Editing an antibody Fv against a DMP19 domain protein

The target is a DNA mimic protein DMP19 C-terminal domain-containing protein from Bacteroidales.

Target sequence: MIEVRISDSKLQGAASAGVDAFLEAVISAIKDAIGGQLTGENITQLTSDQITLLAWDILHNEVMDGGFVQLIHNGYGAFIYKNPTAKAFREWGLRDLYKLIDKSRRYYNMYHDEIEQDCTDEEFMAMFERFAKFDDFDDDFVENEEEWSNQIAVYVDDHLSDFVTVEN

Starting Fv, numbered sequentially along each chain: VH: QVQLKQSGPGLVQPSQSLSITCTVSGFSLSYFTIHWVRQSPGKGLEWLGVISSDGDTDYNTPFTSRLSINKDNSKSQVFFKMNSLQSNDTAIYYCARSFRGSRLYLDYWGQGTLVTVSA VL: DILLTQSPVILSVSPGERVSFSCRASQSISRRLHWYQQRTNGSPRLLIKYAYLLQSGIPSRFSGSGSGTDFTLSINSVESEDIADYYCQQDKSFPLTFGAGTKLELK

Predicted starting complex, target first:
């Protein structure tokens, strides 16, 4: 397992700035330790908790930006849906997030081959209409994402040594 | 390649009607939502209304009696019409895009149409 | 209607300085607050969505924060092309509303 380090002053500063800054500081420390991009090779260097937090970062950024269609088109669908990601969120106490991922998996399984195709920008914009079954999941995510961020931050803070080694 | 192009500037006499056509490219009106926003020195940016992907409209309360938004999906055009213009309707009028559903940030805007209502 | 109050009306800064723009909502809007830049003679340009998410193509010197009623847009090192008006907009409820804007100018 790779060691993920963060300075105490950086962590305290981020926590004082709020939930988003706190989570970003921890996530950035994990990403820096693995060299930036998460891969099939470097994922084996991380603990289940660290992987789950990176899954939240991907899920949160992609869905808030362009919905589940964008998440799948950008190649993150397999990471979210084919790993025990939803179960891990449930173990963290995020039962409604678990249910959202589980319910949307059916449409991932049905459509991911089509959504994952290389395409022009115009074809990508057409995907939102073609795969509008994801719209209700996008809306649910947007409605609940702040509460889920708060719950995740509480979990990370309570289990901080499972994510990072605090220095100084 | 997402573009919204608006019909050109207009000089309008008091009590007349304003018509602006917003022609879009790079996306489908059968999914994306088009909003209308105007900008004036007195009131800044003011949301006027929206036409959703399914053709439903919602208008800001002060404009409900004189605003009509329509579209033709096959022509990629949205039509803005406002009746009974007065001098305080002098503004730059914009069309702007959002996603369908509840995510209503305006990610692409037209170039704007300056509309002057003579005194 | 949800009122968005931006302050200050004008910010005057030197190049390279950090600057912050404030937007306050009349009621909680969660994180449903978006930021726009408008240069002279230009259309508004989306900078930040959902209080903190940087729009594709926007420089990383822009950042946003806040939730509920108090929101901040920041530029960590102002450049000359950042001279513009900046607006916040909420999508929590109809009608969509905008703040009155903050003008950024160079000293």
């Amino acid at each position: 397992m790779i060691e993920v380090r963060i300075s105490d002053s950086k962590l305290q500063g981020a926590a004082s700035a709020g939930v988003d800054a706190f989570l970003e500081a921890v996530i950035s420390a994990i990403k820096d330790a693995i060299g930036g991009q998460l891969t099939g090779e470097n994922i084996t260097q991380l603990t289940s908790d660290q992987i789950t937090l990176l899954a939240w970062d991907i899920l949160h950024n992609e869905v808030m930006d362009g919905g589940f269609v964008q998440l799948i088109h950008n190649g993150y669908g397999a990471f979210i849906y084919k790993n025990p990601t939803a179960k891990a969120f449930r173990e963290w106490g995020l039962r409604d997030l678990y249910k959202l991922i589980d319910k949307s998996r059916r449409y991932y399984n049905m459509y991911h081959d089509e959504i994952e195709q290389d395409c022009t920008d115009e074809e990508f914009m057409a995907m939102f209409e073609r795969f509008a079954k994801f719209d209700d999941f996008d809306d649910d995510f947007v409605e609940n994402e702040e509460e889920w961020s708060n719950q995740i931050a509480v979990y990370v803070d309570d289990h901080l040594s499972d994510f990072v080694t605090v220095e100084n | 390649q997402v573009q919204l192009k608006q019909s050109g500037p207009g000089l309008v006499q008091p009590s007349q009607s304003l018509s602006i056509t917003c022609t879009v490219s790079g996306f489908s009106l059968s999914y994306f939502t088009i909003h209308w926003v105007r900008q004036s020195p007195g009131k800044g940016l003011e949301w006027l209304g929206v036409i959703s992907s399914d053709g439903d409209t919602d208008y800001n309360t002060p404009f409900t009696s004189r605003l009509s938004i329509n579209k033709d999906n096959s022509k990629s055009q949205v039509f803005f019409k406002m009746n009974s213009l007065q001098s305080n309707d002098t503004a730059i009028y914009y069309c702007a895009r959002s996603f369908r559903g509840s995510r209503l940030y305006l990610d692409y805007w037209g170039q704007g149409t300056l509309v002057t209502v003579s005194a | 209607d949800i009122l968005l109050t931006q302050s200050p009306v004008i910010l005057s800064v030197s190049p390279g300085e950090r600057v912050s723009f404030s937007c306050r909502a009349s009621q909680s809007i969660s994180r449903r607050l978006h930021w726009y830049q408008q240069r002279t003679n230009g259309s508004p340009r989306l900078l930040i969505k959902y209080a903190y998410l940087l729009q594709s193509g926007i420089p990383s010197r822009f950042s946003g924060s806040g939730s509920g009623t108090d929101f901040t847009l920041s530029i960590n090192s102002v450049e000359s092309e950042d001279i513009a008006d900046y607006y916040c907009q909420q999508d929590k409820s109809f009608p969509l509303t905008f703040g009155a804007g903050t003008k950024l100018e160079l000293k």

All structures and effects of edits described here are computed predictions, not measurements.

1. When introduced into the starting design, our first baseline, heavy-chain S30V and light-chain R31L are predicted to impair binding severely. In the baseline, heavy-chain S30 in CDR-H1 hydrogen-bonds to target E129, while light-chain R31 in CDR-L1 forms salt bridges with target D20 and E145 and a hydrogen bond with S149. Valine and leucine side chains can make none of these bonds, which may explain the loss. The variant cannot be placed reliably on the target, and both edits are dropped.

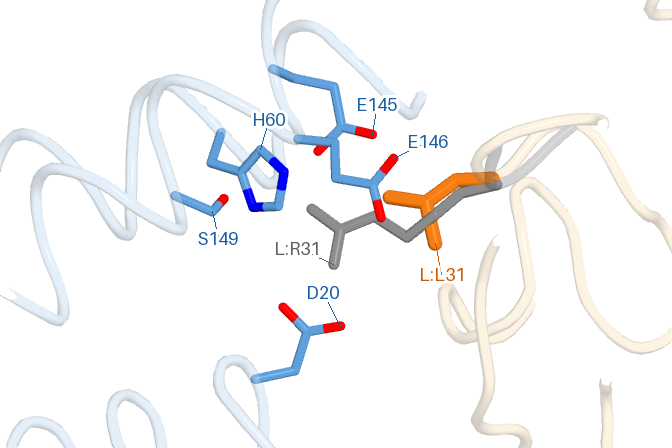
Light-chain R31L overlaid on the baseline pose near target D20, E145 and S149, with the old side chain gray, the new one orange and target residues blue. Each close-up shows one of several predicted models, with close polar atoms joined by dashes; the description keeps to bonds found in a majority of the models.

2. In this variant, heavy-chain S102Y and light-chain Y52F render the modelled binder far less sticky toward the target. Heavy-chain S102 in CDR-H3 hydrogen-bonds to target D139 through both backbone and side chain, and light-chain Y52 in CDR-L2 rests against target H60 and hydrogen-bonds to it. One edit adds a bulky ring and the other removes a hydroxyl, but without a dependable structure we cannot tell which matters. The baseline stands.

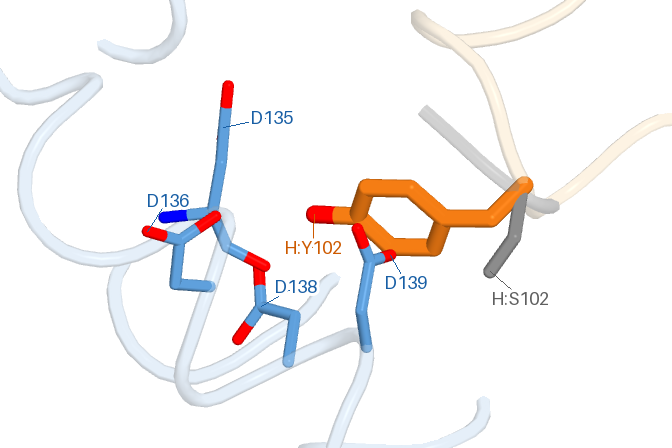
Heavy-chain S102Y overlaid on the baseline pose near target D135, D138 and D139.

3. Heavy-chain R103L and light-chain K49H, applied together, yield a much looser predicted binder. Heavy-chain R103 in CDR-H3 pairs with target D138, hydrogen-bonds to the backbone of V63 and lies against V142. Light-chain K49, a framework residue, forms a salt bridge with target D65. Leucine is neutral and histidine mostly so, which probably weakens attraction to these aspartates. No clear binding arrangement emerges, and neither edit is kept.

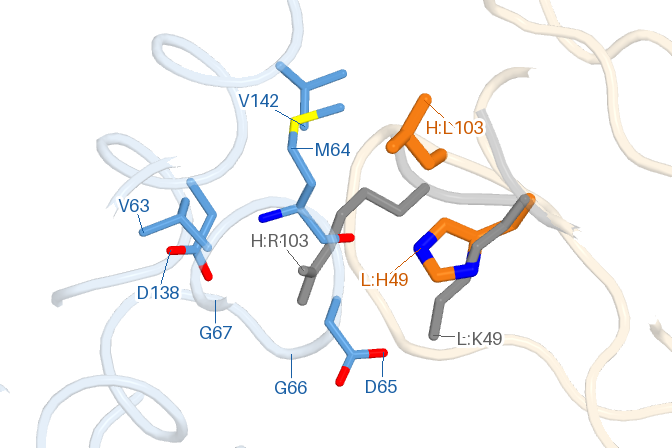
Heavy-chain R103L and light-chain K49H overlaid on the baseline pose near target D65, D138 and V142.

4. After heavy-chain R100N and R103F and light-chain Y52K, the binder is expected to show a large loss in affinity. The CDR-H3 edits remove the charges that pair with target D135 and D138, and the light-chain edit removes the ring beside target H60. A lysine added in CDR-L2 apparently cannot compensate, although the new contacts are too uncertain to read. We keep the baseline.

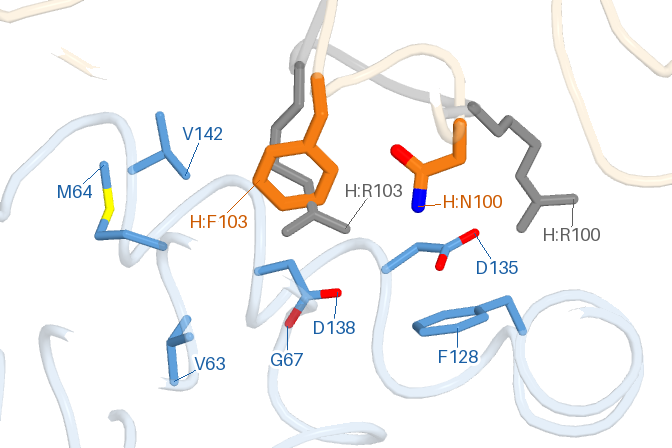
Heavy-chain R100N and R103F with target F128, D135, D138 and V142.

5. When introduced into the baseline, heavy-chain R103L and light-chain R32M sharply impair predicted binding. Leucine again cannot form the salt bridge to target D138. Light-chain R32 in CDR-L1 only grazes target V142 and E143, but its charge may still help near the glutamate. The variant has no trustworthy placement on the target, and either edit could be responsible. Both are discarded.

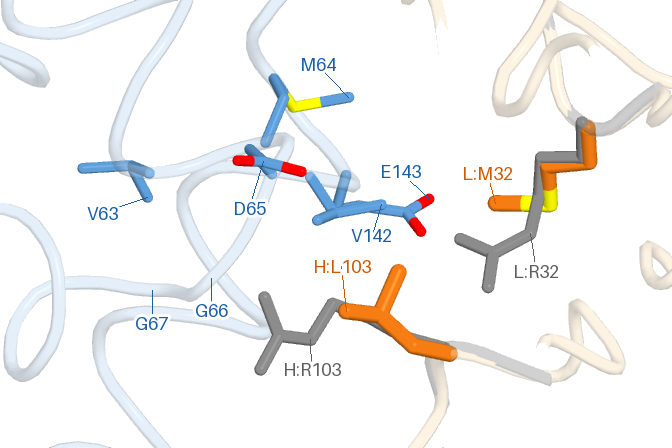
Heavy-chain R103L and light-chain R32M overlaid on the baseline pose near target V63, V142 and E143.

6. Here, heavy-chain G26N and S28L and light-chain R31N render the binder much less sticky in the prediction. In CDR-H1, G26 lightly brushes target E122 and M125, as S28 does target E129. Light-chain R31 has more to lose, since asparagine is short, neutral and unable to form salt bridges with target D20 and E145. That is a plausible cause, but the variant's position is uncertain and the heavy-chain edits may contribute. The baseline is unchanged.

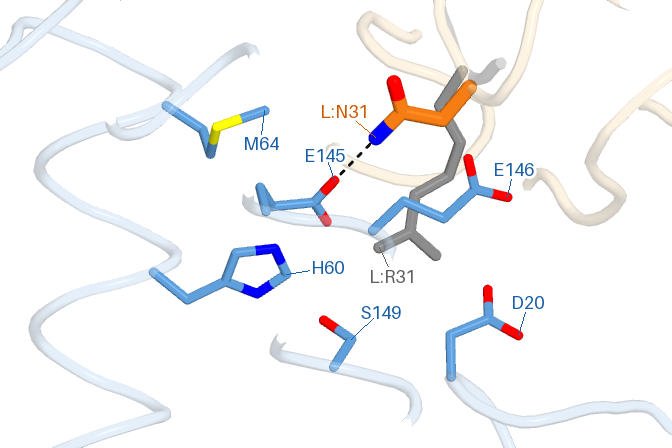
Light-chain R31N with target D20, E145, E146 and S149.

7. Light-chain K49D, Y52F and L53F, applied to the baseline, yield a far looser computed binder. K49D puts a negative charge where lysine paired with target D65, so repulsion is likely. In CDR-L2, Y52F gives up the hydroxyl available to target H60, and L53F enlarges the side chain against target M64. No reliable complex is available to distinguish these effects, and none of the edits carries forward.

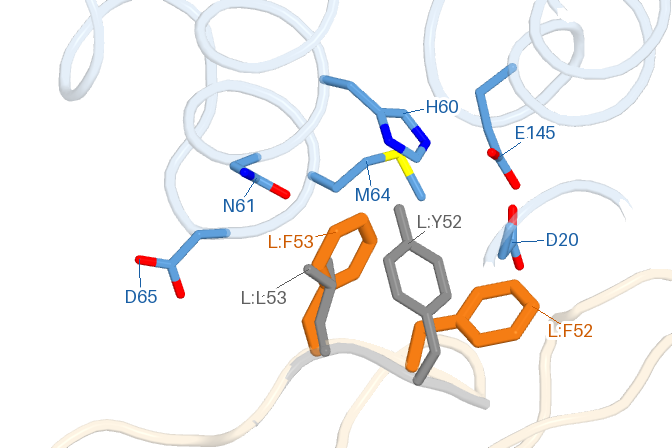
Light-chain Y52F and L53F overlaid on the baseline pose near target H60, M64 and D65.

8. After heavy-chain S102R and light-chain S30L and Y52T, the binder shows a predicted gain in affinity over the baseline. Heavy-chain R102 keeps the backbone hydrogen bond to target D139, lies along that residue and reaches target E143 with a salt bridge. Light-chain L30 in CDR-L1 packs against target E146, which serine hardly reached. Light-chain T52 loses the contact with target H60 and only skims D20. The added charge pairing and packing seem to outweigh that loss, and this variant becomes the baseline.

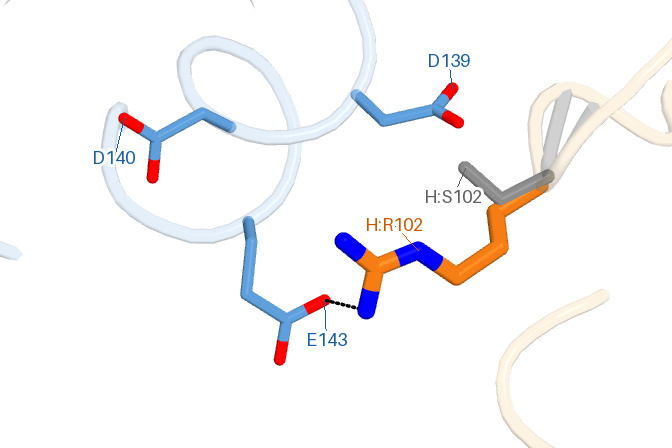
Heavy-chain S102R with target D139, D140 and E143.

9. When introduced into this new baseline, heavy-chain Y31M and light-chain L53F are predicted to impair binding greatly. Heavy-chain Y31 in CDR-H1 lies across target F128, E129 and D135 and hydrogen-bonds to D135. Methionine retains only the packing against E129, and neighbouring heavy-chain S30 loses its hydrogen bond to that glutamate. Light-chain F53 keeps contact with target M64 and adds H60. The contacts therefore point toward the missing tyrosine, though the edits are not tested apart. Both are dropped.

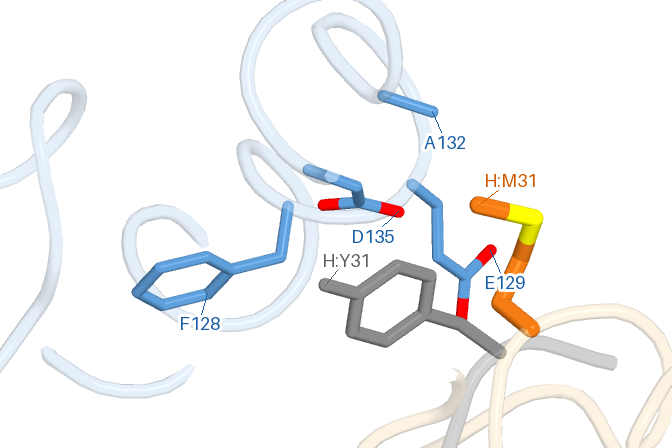
Heavy-chain Y31M with target F128, E129, A132 and D135.

10. In this variant, heavy-chain S30T and Y105D leave the modelled binder about as sticky as the baseline. Threonine has a hydroxyl, as serine does, and preserves the hydrogen bond to target E129. In CDR-H3, Y105 hydrogen-bonds to the backbone of target D65, whereas aspartate makes no lasting target contact. That bond appears dispensable here, but with no clear gain the baseline stays.

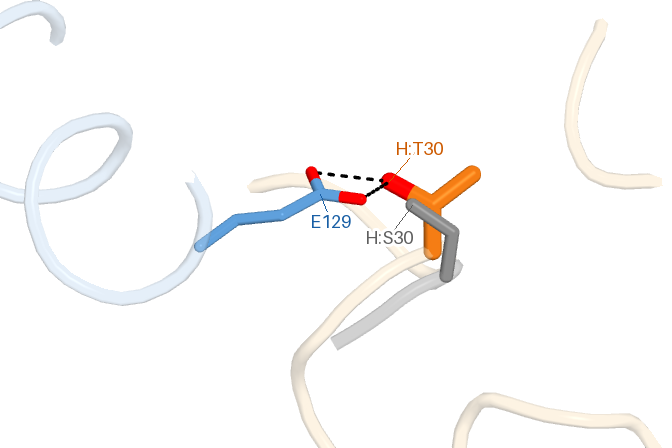
Heavy-chain S30T with target E129.

11. Heavy-chain S52E and R103H, applied together, yield a binder predicted to be far looser. Position 52 in CDR-H2 makes no stable target contact before or after. Heavy-chain H103 packs against target M64 and V142 but lacks arginine's salt bridge to D138, suggesting that packing cannot replace charge here. An extra glutamate may also be unwelcome near such an acidic surface. Neither edit is kept.

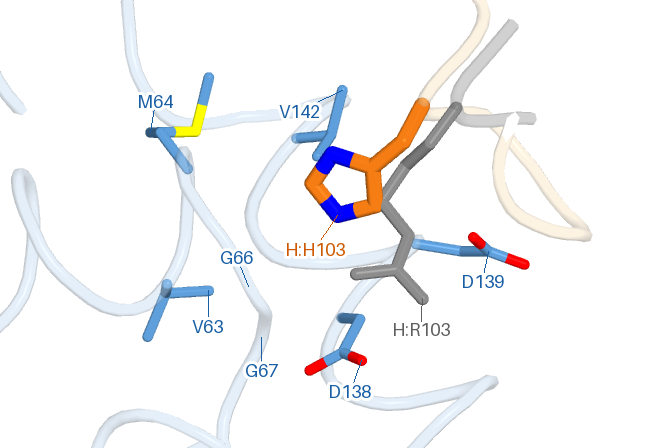
Heavy-chain R103H with target M64, D138 and V142.

12. After light-chain L53I and K92R, the binder is expected to gain affinity over the baseline. Isoleucine keeps leucine's contact with target M64 and also packs against D65. In CDR-L3, K92 has no persistent partner on the target, while arginine forms a salt bridge with target E143, perhaps because of its longer reach and broader charged group. Either change could help, and both enter the baseline.

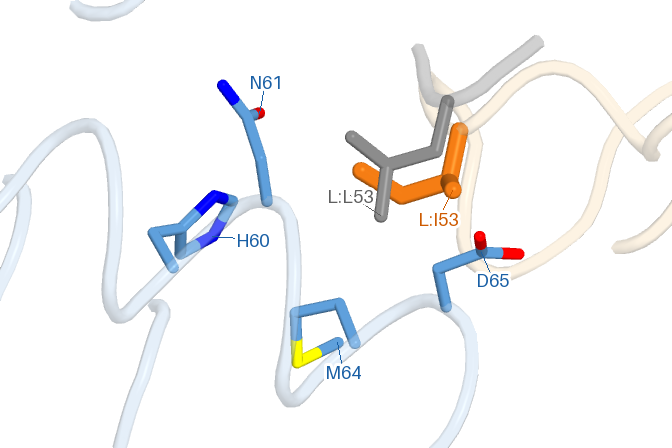
Light-chain L53I with target H60, N61, M64 and D65.

13. When introduced into that baseline, heavy-chain R97K and light-chain T52F improve predicted binding. At the base of CDR-H3, arginine and lysine alike make only glancing contact with target M125. Light-chain F52 trades threonine's marginal contact with target D20 for packing against H60, restoring a ring beside the histidine. Elsewhere, heavy-chain F32 gains packing against target F128, and light-chain R31 against target E145. The ring is the most direct explanation, though an indirect effect of R97K is possible. Both edits carry forward.

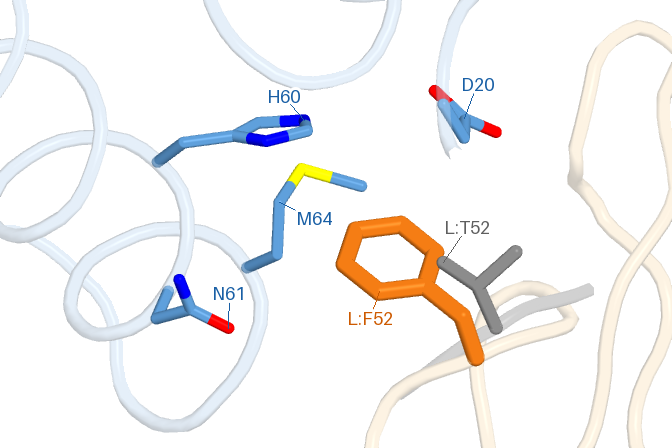
Light-chain T52F with target D20, H60, N61 and M64.

14. Here, heavy-chain R100H and light-chain I53L render the modelled binder less sticky toward the target. Heavy-chain R100 forms a salt bridge with target D135, which the shorter histidine scarcely reaches. Light-chain L53 contacts target M64 and D65 just as isoleucine does. Light-chain R31 gains a hydrogen bond to target S149, while heavy-chain S28 loses its bond to target E129. The missing salt bridge seems the likeliest cause, and the baseline is retained.

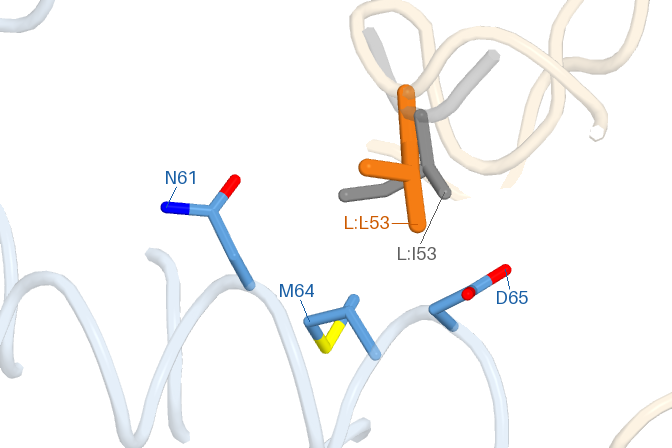
Light-chain I53L with target N61, M64 and D65.

The best design is variant 13, which has a confidently modelled interface and is predicted to bind far better than the start. Its net edits are heavy-chain R97K and S102R and light-chain S30L, Y52F, L53I and K92R.

Final Fv: VH: QVQLKQSGPGLVQPSQSLSITCTVSGFSLSYFTIHWVRQSPGKGLEWLGVISSDGDTDYNTPFTSRLSINKDNSKSQVFFKMNSLQSNDTAIYYCAKSFRGRRLYLDYWGQGTLVTVSA VL: DILLTQSPVILSVSPGERVSFSCRASQSILRRLHWYQQRTNGSPRLLIKYAFILQSGIPSRFSGSGSGTDFTLSINSVESEDIADYYCQQDRSFPLTFGAGTKLELK

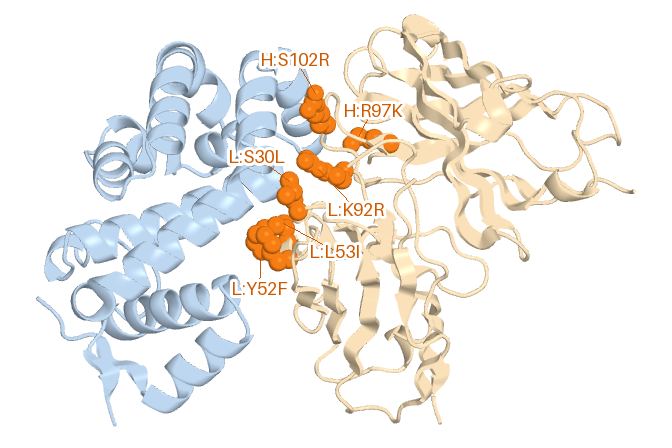
The final complex, with the target pale blue, the binder pale orange and side chains that differ from the start as orange spheres.

Against this acidic, mostly helical surface, the predictions favor long, positively charged side chains. Heavy-chain R100 and R103 pair with target D135 and D138, respectively. Light-chain R31 pairs with target D20 and E145, light-chain K49 with target D65, and light-chain R32 and R92 with target E143. Heavy-chain R102 arrives in an improved variant, but its salt bridge is not among the final contacts, so its role is less certain.

Between the charges, the predictions favor aromatic and aliphatic packing. Heavy-chain Y31, F32 and F99 gather around target F128, with the tyrosine also hydrogen-bonding to target D135. Light-chain Y50 and I53 cover target M64, light-chain F52 meets target H60, and light-chain L30 rests on target E146. Small hydroxyl side chains at heavy-chain positions 28 and 30 suit target E129.

The predictions argue against neutralizing or reversing the paired charges, or giving up the ring at heavy-chain position 31. Both variants with phenylalanine at light-chain position 53 also fare poorly. Because every variant combines edits, each of these preferences remains an inference.